A phenylalanine on a strand of the target, a bacterial DUF4160 domain-containing protein, lies beside a helix bearing lysine, arginine and tryptophan. Strand and helix form the site for a 94-residue helical minibinder. All structures and binding outcomes described here are computed, and none comes from an assay.

Target sequence: MPTILNINGFRFVIWPSDHEPPHVHVFKGKGEAKVYIGSGEMAPSFVLIHDLTKREARQIWDIVAEHQNQLLNAWEGIHGNLDN

Starting binder: QKKKKLKSKEEEKRISVVIELVKKAQKIIRKLGLSDAEAEEFMISAGEAVYEILGDNEKLHNKVLKQLSGEDSIFFFNAVIYYEESVKKEEAEQ

This is the structural model for those sequences.
Amino acid sequence: MPTILNINGFRFVIWPSDHEPPHVHVFKGKGEAKVYIGSGEMAPSFVLIHDLTKREARQIWDIVAEHQNQLLNAWEGIHGNLDN
Amino acid sequence: QKKKKLKSKEEEKRISVVIELVKKAQKIIRKLGLSDAEAEEFMISAGEAVYEILGDNEKLHNKVLKQLSGEDSIFFFNAVIYYEESVKKEEAEQ
Repeated sequence: MPTILNINGFRFVIWPSDHEPPHVHVFKGKGEAKVYIGSGEMAPSFVLIHDLTKREARQIWDIVAEHQNQLLNAWEGIHGNLDN
Repeated sequence: QKKKKLKSKEEEKRISVVIELVKKAQKIIRKLGLSDAEAEEFMISAGEAVYEILGDNEKLHNKVLKQLSGEDSIFFFNAVIYYEESVKKEEAEQ
């Protein structure tokens, strides 16, 4: 199971079948989001948000921004292995 | 009682104005083909407008989010966050 982070009840998942740009899926109860991770000076941004409050979405954004390098490394590990 | 009804009606007008702003802004940004930097500045300006209309009122922000769907709701939240981050950046520089 490709759960990368589990923080504050949010599960952050990267699937092998996902396509660029690098993004993470986030789940909490019925709530769901997809977030472009960003890179370098590029900030994260939402590409899907469903059944989340502003506070929850803010928390997700902050976690992605804080863990940006970890999430990018996980993305590369998963998708770099699939390039063969 | 009467004052409470007028306040609620005022809040609904502000929510409606923001919803229309977001829908128009989202439509515009889809058409323009902006660079990443230009899109970021556009988003910050939209977020600033949202804050001018609603204030820092989480309840009103959530009411707007509940009435938006799809790409409009995504635009709303990205705009608000980008504006909030721009304010933090300016305050840190002072």

The binder's helix 4 runs past target strand residues S45 to I49 and target helix residues K54 to W61, while helices 2 and 3 approach target K54 and R55. Every edit is made in the binder, on the best design so far, which is initially the starting sequence.

The first design combines E58->Q in helix 3 with N78->S and E84->D in helix 4. E58 forms a salt bridge with target R55, N78 rests on target S45 and F46 and hydrogen-bonds to the F46 backbone, and E84 pairs with target K54 and R58. Predicted affinity decreases sharply, and no reliable complex emerges. Removing a charge and shortening two side chains may weaken several polar anchors at once.

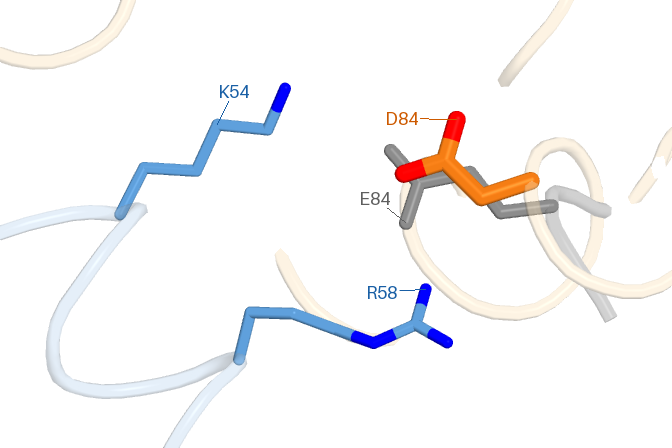
E84->D beside target K54 and R58, with the old side chain in gray, the new one in orange and target residues in blue. Only one of the repeated predictions is pictured each time, with dashes for its possible hydrogen bonds; some don't hold up in repeat predictions, and the text doesn't count them.

L6->K changes a helix 1 residue that has no lasting contact with the target. The predicted effect is neutral. The lysine also stays clear of the target, which probably explains the indifference.

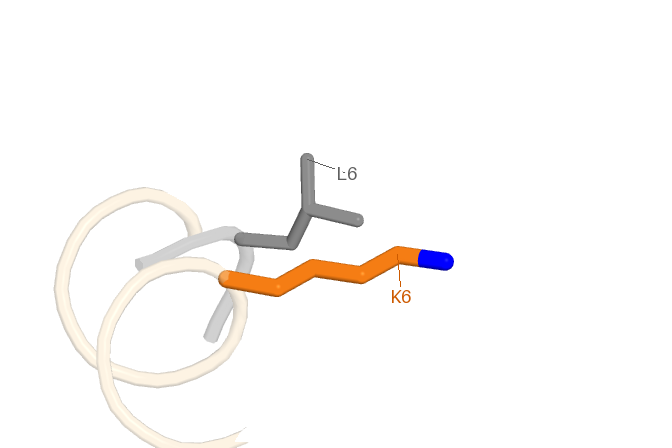
L6->K, with no target residue near enough to draw.

Helix 4 next receives I81->M, E84->R and K88->R. I81 lies against target F46, R58 and W61, E84 bridges target K54 and R58, and K88 sits near the like charge of R58. This design is a much poorer predicted binder, with no dependable placement. Arginine at 84 would face two positive side chains, a plausible source of repulsion, though the other edits may contribute.

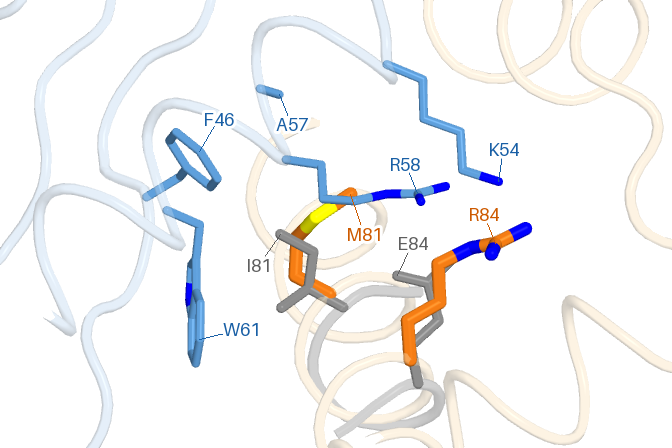
I81->M and E84->R near target F46, K54, R58 and W61.

The next design carries H61->W, F77->Y and E85->N. In helix 3, H61 touches target K54. In helix 4, F77 meets target I49, K54 and A57, while E85 pairs with target R58 and touches W61, close to the target's acidic D62. Predicted affinity is essentially unchanged. The new tryptophan still touches K54, the tyrosine trades K54 for a hydrogen bond to the target L52 backbone, and the asparagine hydrogen-bonds to R58. Binder S73 and I81 gain hydrogen bonds, but N62, L65 and I74 lose contacts, so gains and losses may cancel.

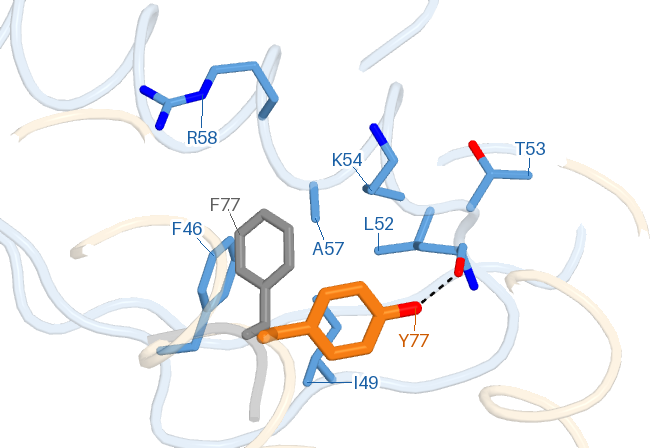
F77->Y among target F46, I49, L52, K54 and A57.

Y51->A in helix 2 is joined by I74->K and F77->K in helix 4. Y51 hydrogen-bonds to target K54, I74 covers target F46, V47 and L48, and F77 reaches target I49, K54 and A57. The edits are expected to hurt badly, and the binder finds no convincing position. A likely cause is the placing of two charges against a largely nonpolar surface, where they would have to shed water.

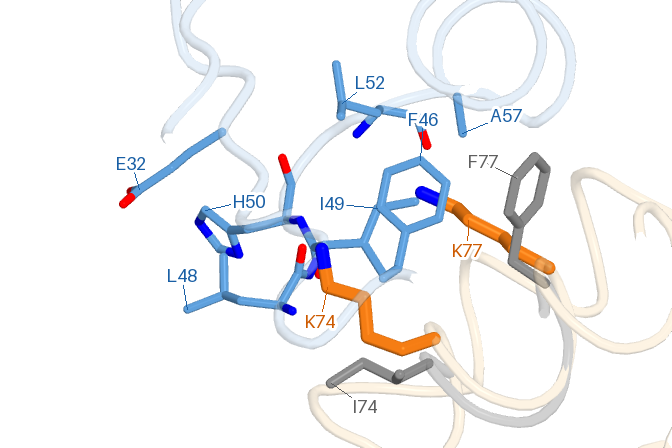
I74->K and F77->K, overlaid on the earlier design's pose, near target F46, L48, I49 and A57.

Another design brings together E58->Q, N62->E and F77->D. E58 pairs with target R55, N62 in helix 3 hydrogen-bonds to the target K54 backbone, and F77 sits on target I49, K54 and A57. The predicted effect is negative. Q58 now hydrogen-bonds to K54, E62 merely leans on it, and D77 retains only I49. Binder Y51 and E84 also lose their bonds to K54. A short, charged aspartate probably replaces the ring poorly, although its share of the loss is not isolated.

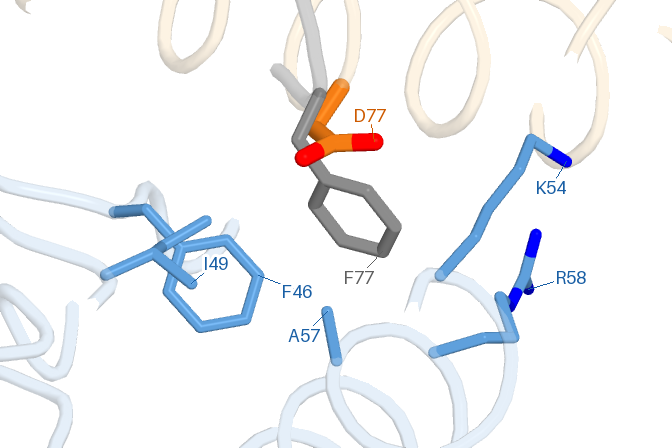
F77->D with target F46, I49, K54, A57 and R58.

Y51->K, N78->S and V80->P are tested together. Y51 hydrogen-bonds to target K54, N78 contacts target S45 and F46, including the F46 backbone, and V80 in helix 4 only grazes K54. Predicted affinity decreases steeply, leaving no trustworthy model of the complex. Proline may distort the main contact helix, and the new lysine may repel K54.

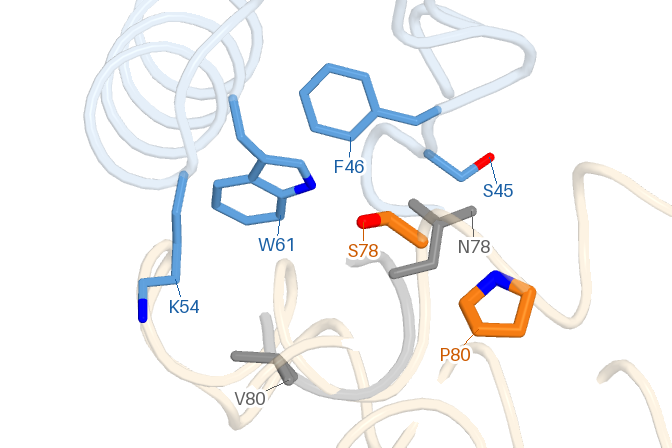
N78->S and V80->P near target S45, F46, K54 and W61.

I74->V trims a methyl group from the side chain lying on target F46, V47 and L48. The result is a better predicted binder and becomes the best design so far, so V74 is carried forward. Valine touches the same residues, and the contacts alone do not explain the gain.

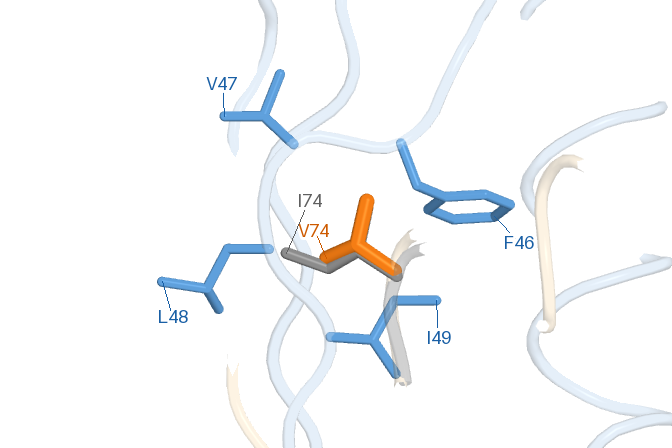
I74->V against target F46, V47, L48 and I49.

On this background come L65->M, N78->Y and E84->D. L65 in helix 3 touches target K54, N78 sits on target S45 and F46 with its hydrogen bond to the backbone, and E84 bridges target K54 and R58. The combination is expected to hurt. The binder shifts, M65 spreads onto target I49 and T53, and Y78 keeps the backbone bond while reaching target W61. D84 holds no stable contact, perhaps because it is too short. Binder E58 and K66 gain salt bridges to target K54 and D51, respectively, but these apparently cannot offset the losses, which extend to binder Y51, V74 and I81.

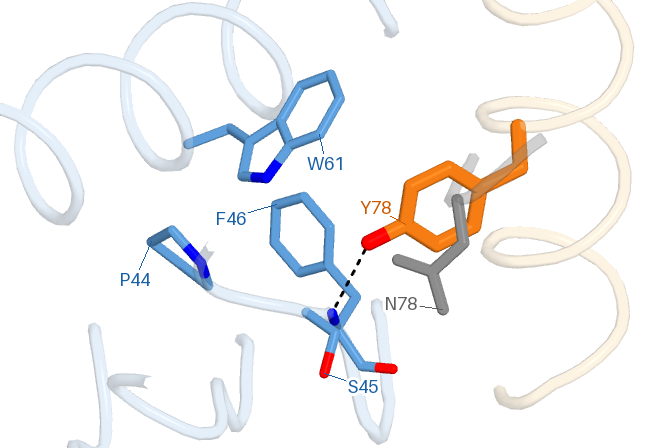
N78->Y near target P44, S45, F46 and W61.

N62->D puts a charge on a residue that touches target T53 and hydrogen-bonds to the target K54 backbone. Predicted affinity holds steady, and the edit is not kept. Aspartate preserves both interactions, presumably because it shares asparagine's shape and can also accept a hydrogen bond.

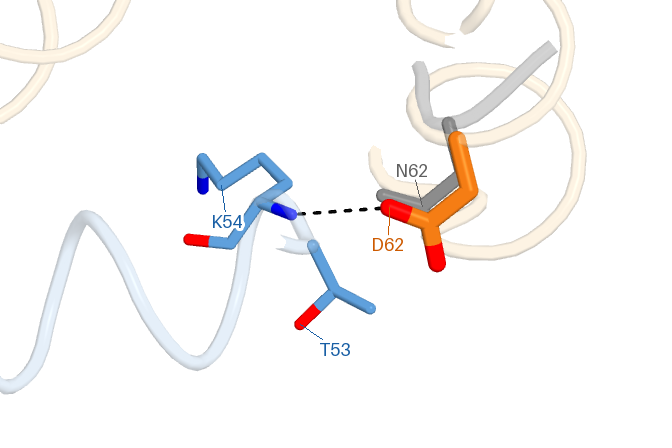
N62->D beside target T53 and K54.

The following design has E41->Q in helix 2, with F77->I and A92->L in helix 4. Neither E41 nor A92 consistently touches the target, while F77 now meets target F46, I49, T53, K54 and A57. Predicted affinity increases greatly, and all three edits pass into the new best design so far. I77 keeps those neighbors except T53, and Q41 and L92 remain off the interface. A compact, branched side chain may fit better between strand and helix. No design isolates that edit, however, and the other two could act through the binder's fold or charge.

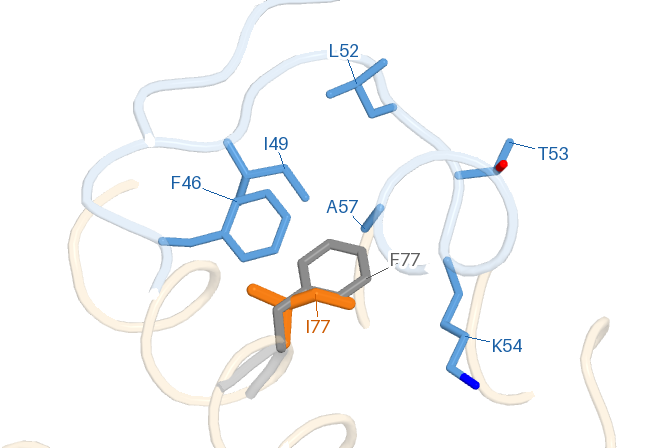
F77->I among target F46, I49, T53, K54 and A57.

L65->A, I77->K and E84->L come next. L65 now rests on target T53, I77 on target F46, I49, K54 and A57, and E84 pairs with target K54 and R58. The predicted effect is strongly negative, and the docking becomes uncertain. The edits reverse the local chemistry, putting a charge on a nonpolar patch and a hydrocarbon beside positive charges, which probably accounts for much of the loss.

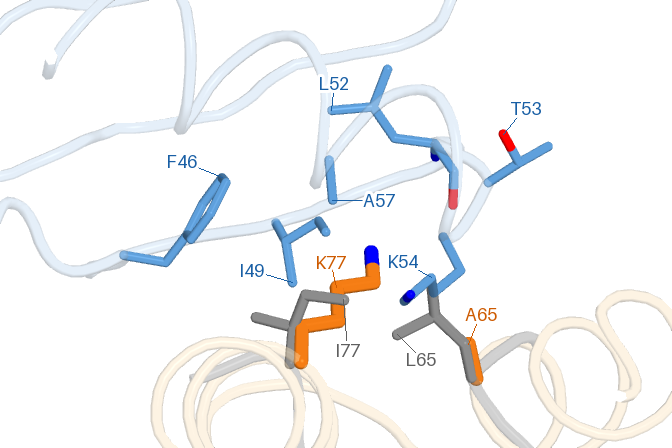
I77->K and L65->A, overlaid on the earlier design's pose, near target F46, I49, T53, K54 and A57.

E93->L alters the far end of helix 4, where the glutamate has no regular target partner. It is expected neither to help nor to hurt, and is left behind. Leucine finds no partner either.

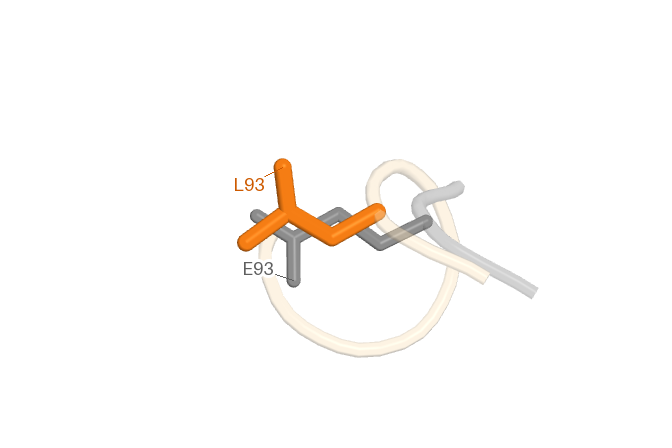
E93->L, with no target residue within drawing range.

V74->I restores the original residue at a position now touching target V47 and L48. Predicted affinity stays about level, so valine remains. Isoleucine makes the same contacts, suggesting that valine's earlier advantage depends on the rest of the sequence.

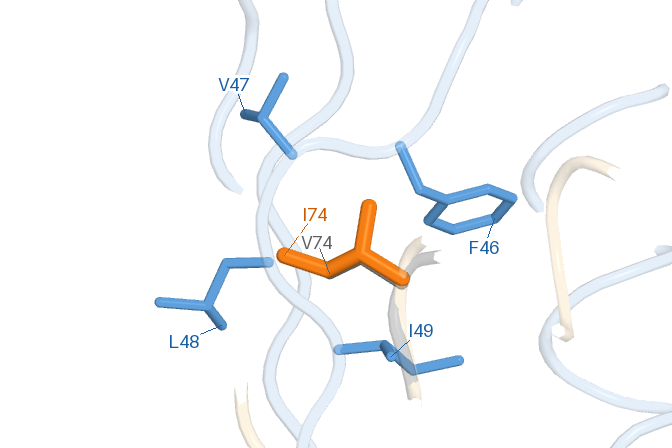
V74->I with target F46, V47, L48 and I49.

N62->D is tried on the current background, where N62 still contacts target T53 and the K54 backbone. The predicted effect is again negligible, and asparagine stays. Aspartate retains both interactions, though binder E58 no longer lies against target R55. The added charge seems to offer little.

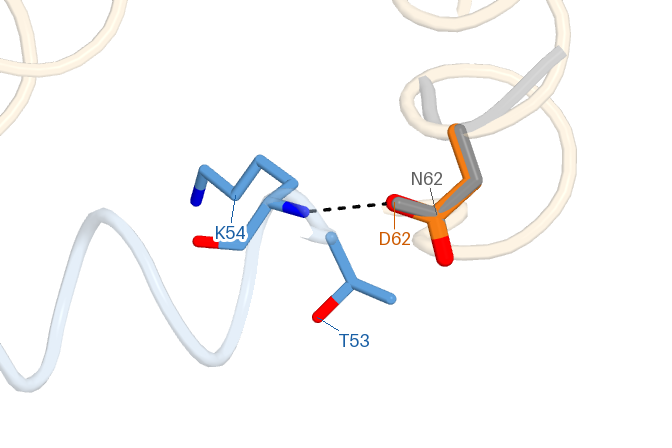
N62->D next to target T53 and K54.

V74->E, N78->L and E85->Y all fall on helix 4. V74 lies on target V47 and L48, N78 touches target S45 and F46 and bonds to the F46 backbone, and E85 pairs with target R58 beside W61 and D62. This is a far poorer predicted binder, without a credible bound arrangement. Charge on the nonpolar strand and the removal of polar anchors could each contribute.

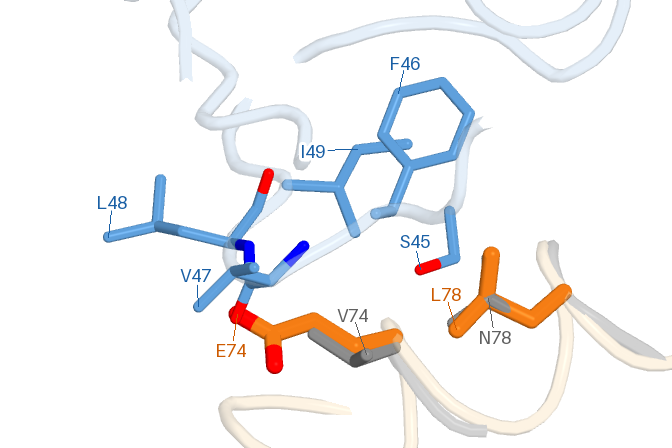
V74->E and N78->L, overlaid on the earlier design's pose, along target S45 to I49.

N78->L alone replaces the amide that rests on target S45 and F46 and bonds to the F46 backbone. Predicted affinity decreases, and the edit is dropped. Leucine still touches F46 but loses S45 and cannot form the hydrogen bond. Binder V74 slips from target V47 toward I49, and binder I81 loses F46, suggesting that the asparagine helps align helix 4 on the strand.

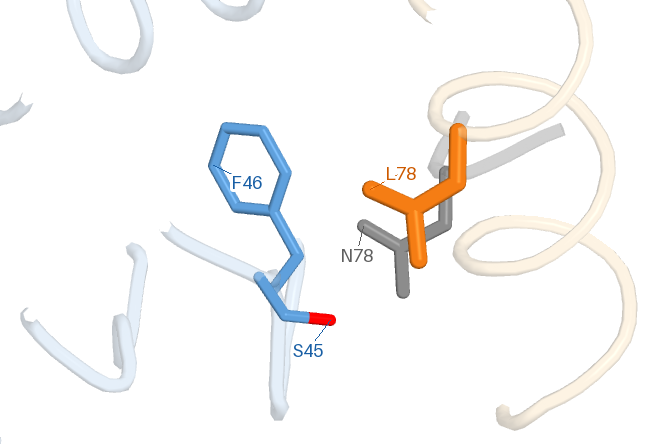
N78->L beside target S45 and F46.

The best design overall carries E41->Q, I74->V, F77->I and A92->L. It is a much better predicted binder than the start, and its interface is modelled with confidence.

Final binder: QKKKKLKSKEEEKRISVVIELVKKAQKIIRKLGLSDAEAEQFMISAGEAVYEILGDNEKLHNKVLKQLSGEDSVFFINAVIYYEESVKKEELEQ

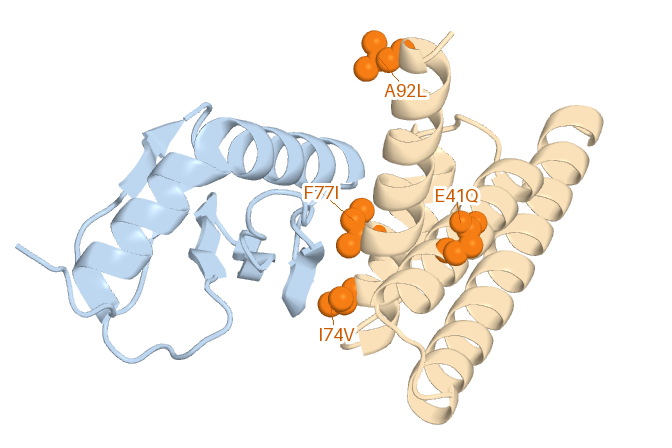
The final complex, with the target in pale blue, the binder in pale orange and side chains that differ from the start as orange spheres.

For this target, the predictions favor a nonpolar stripe on binder helix 4: valine or isoleucine at 74 against target V47 and L48, isoleucine at 77 between target F46, I49, K54 and A57, and isoleucine at 81 against target F46, R58 and W61. Polar anchors flank the stripe. Binder N78 bonds to the target F46 backbone, asparagine or aspartate at binder 62 bonds to the target K54 backbone, and binder glutamates 58, 84 and 85 meet the positive cluster of target K54, R55 and R58.

The predictions argue against leucine at binder 78. With less certainty, since these edits come only in combinations, they also disfavor charge at 74 or 77, serine or tyrosine at 78, proline within helix 4, and shortening, neutralizing or reversing the acid at 84.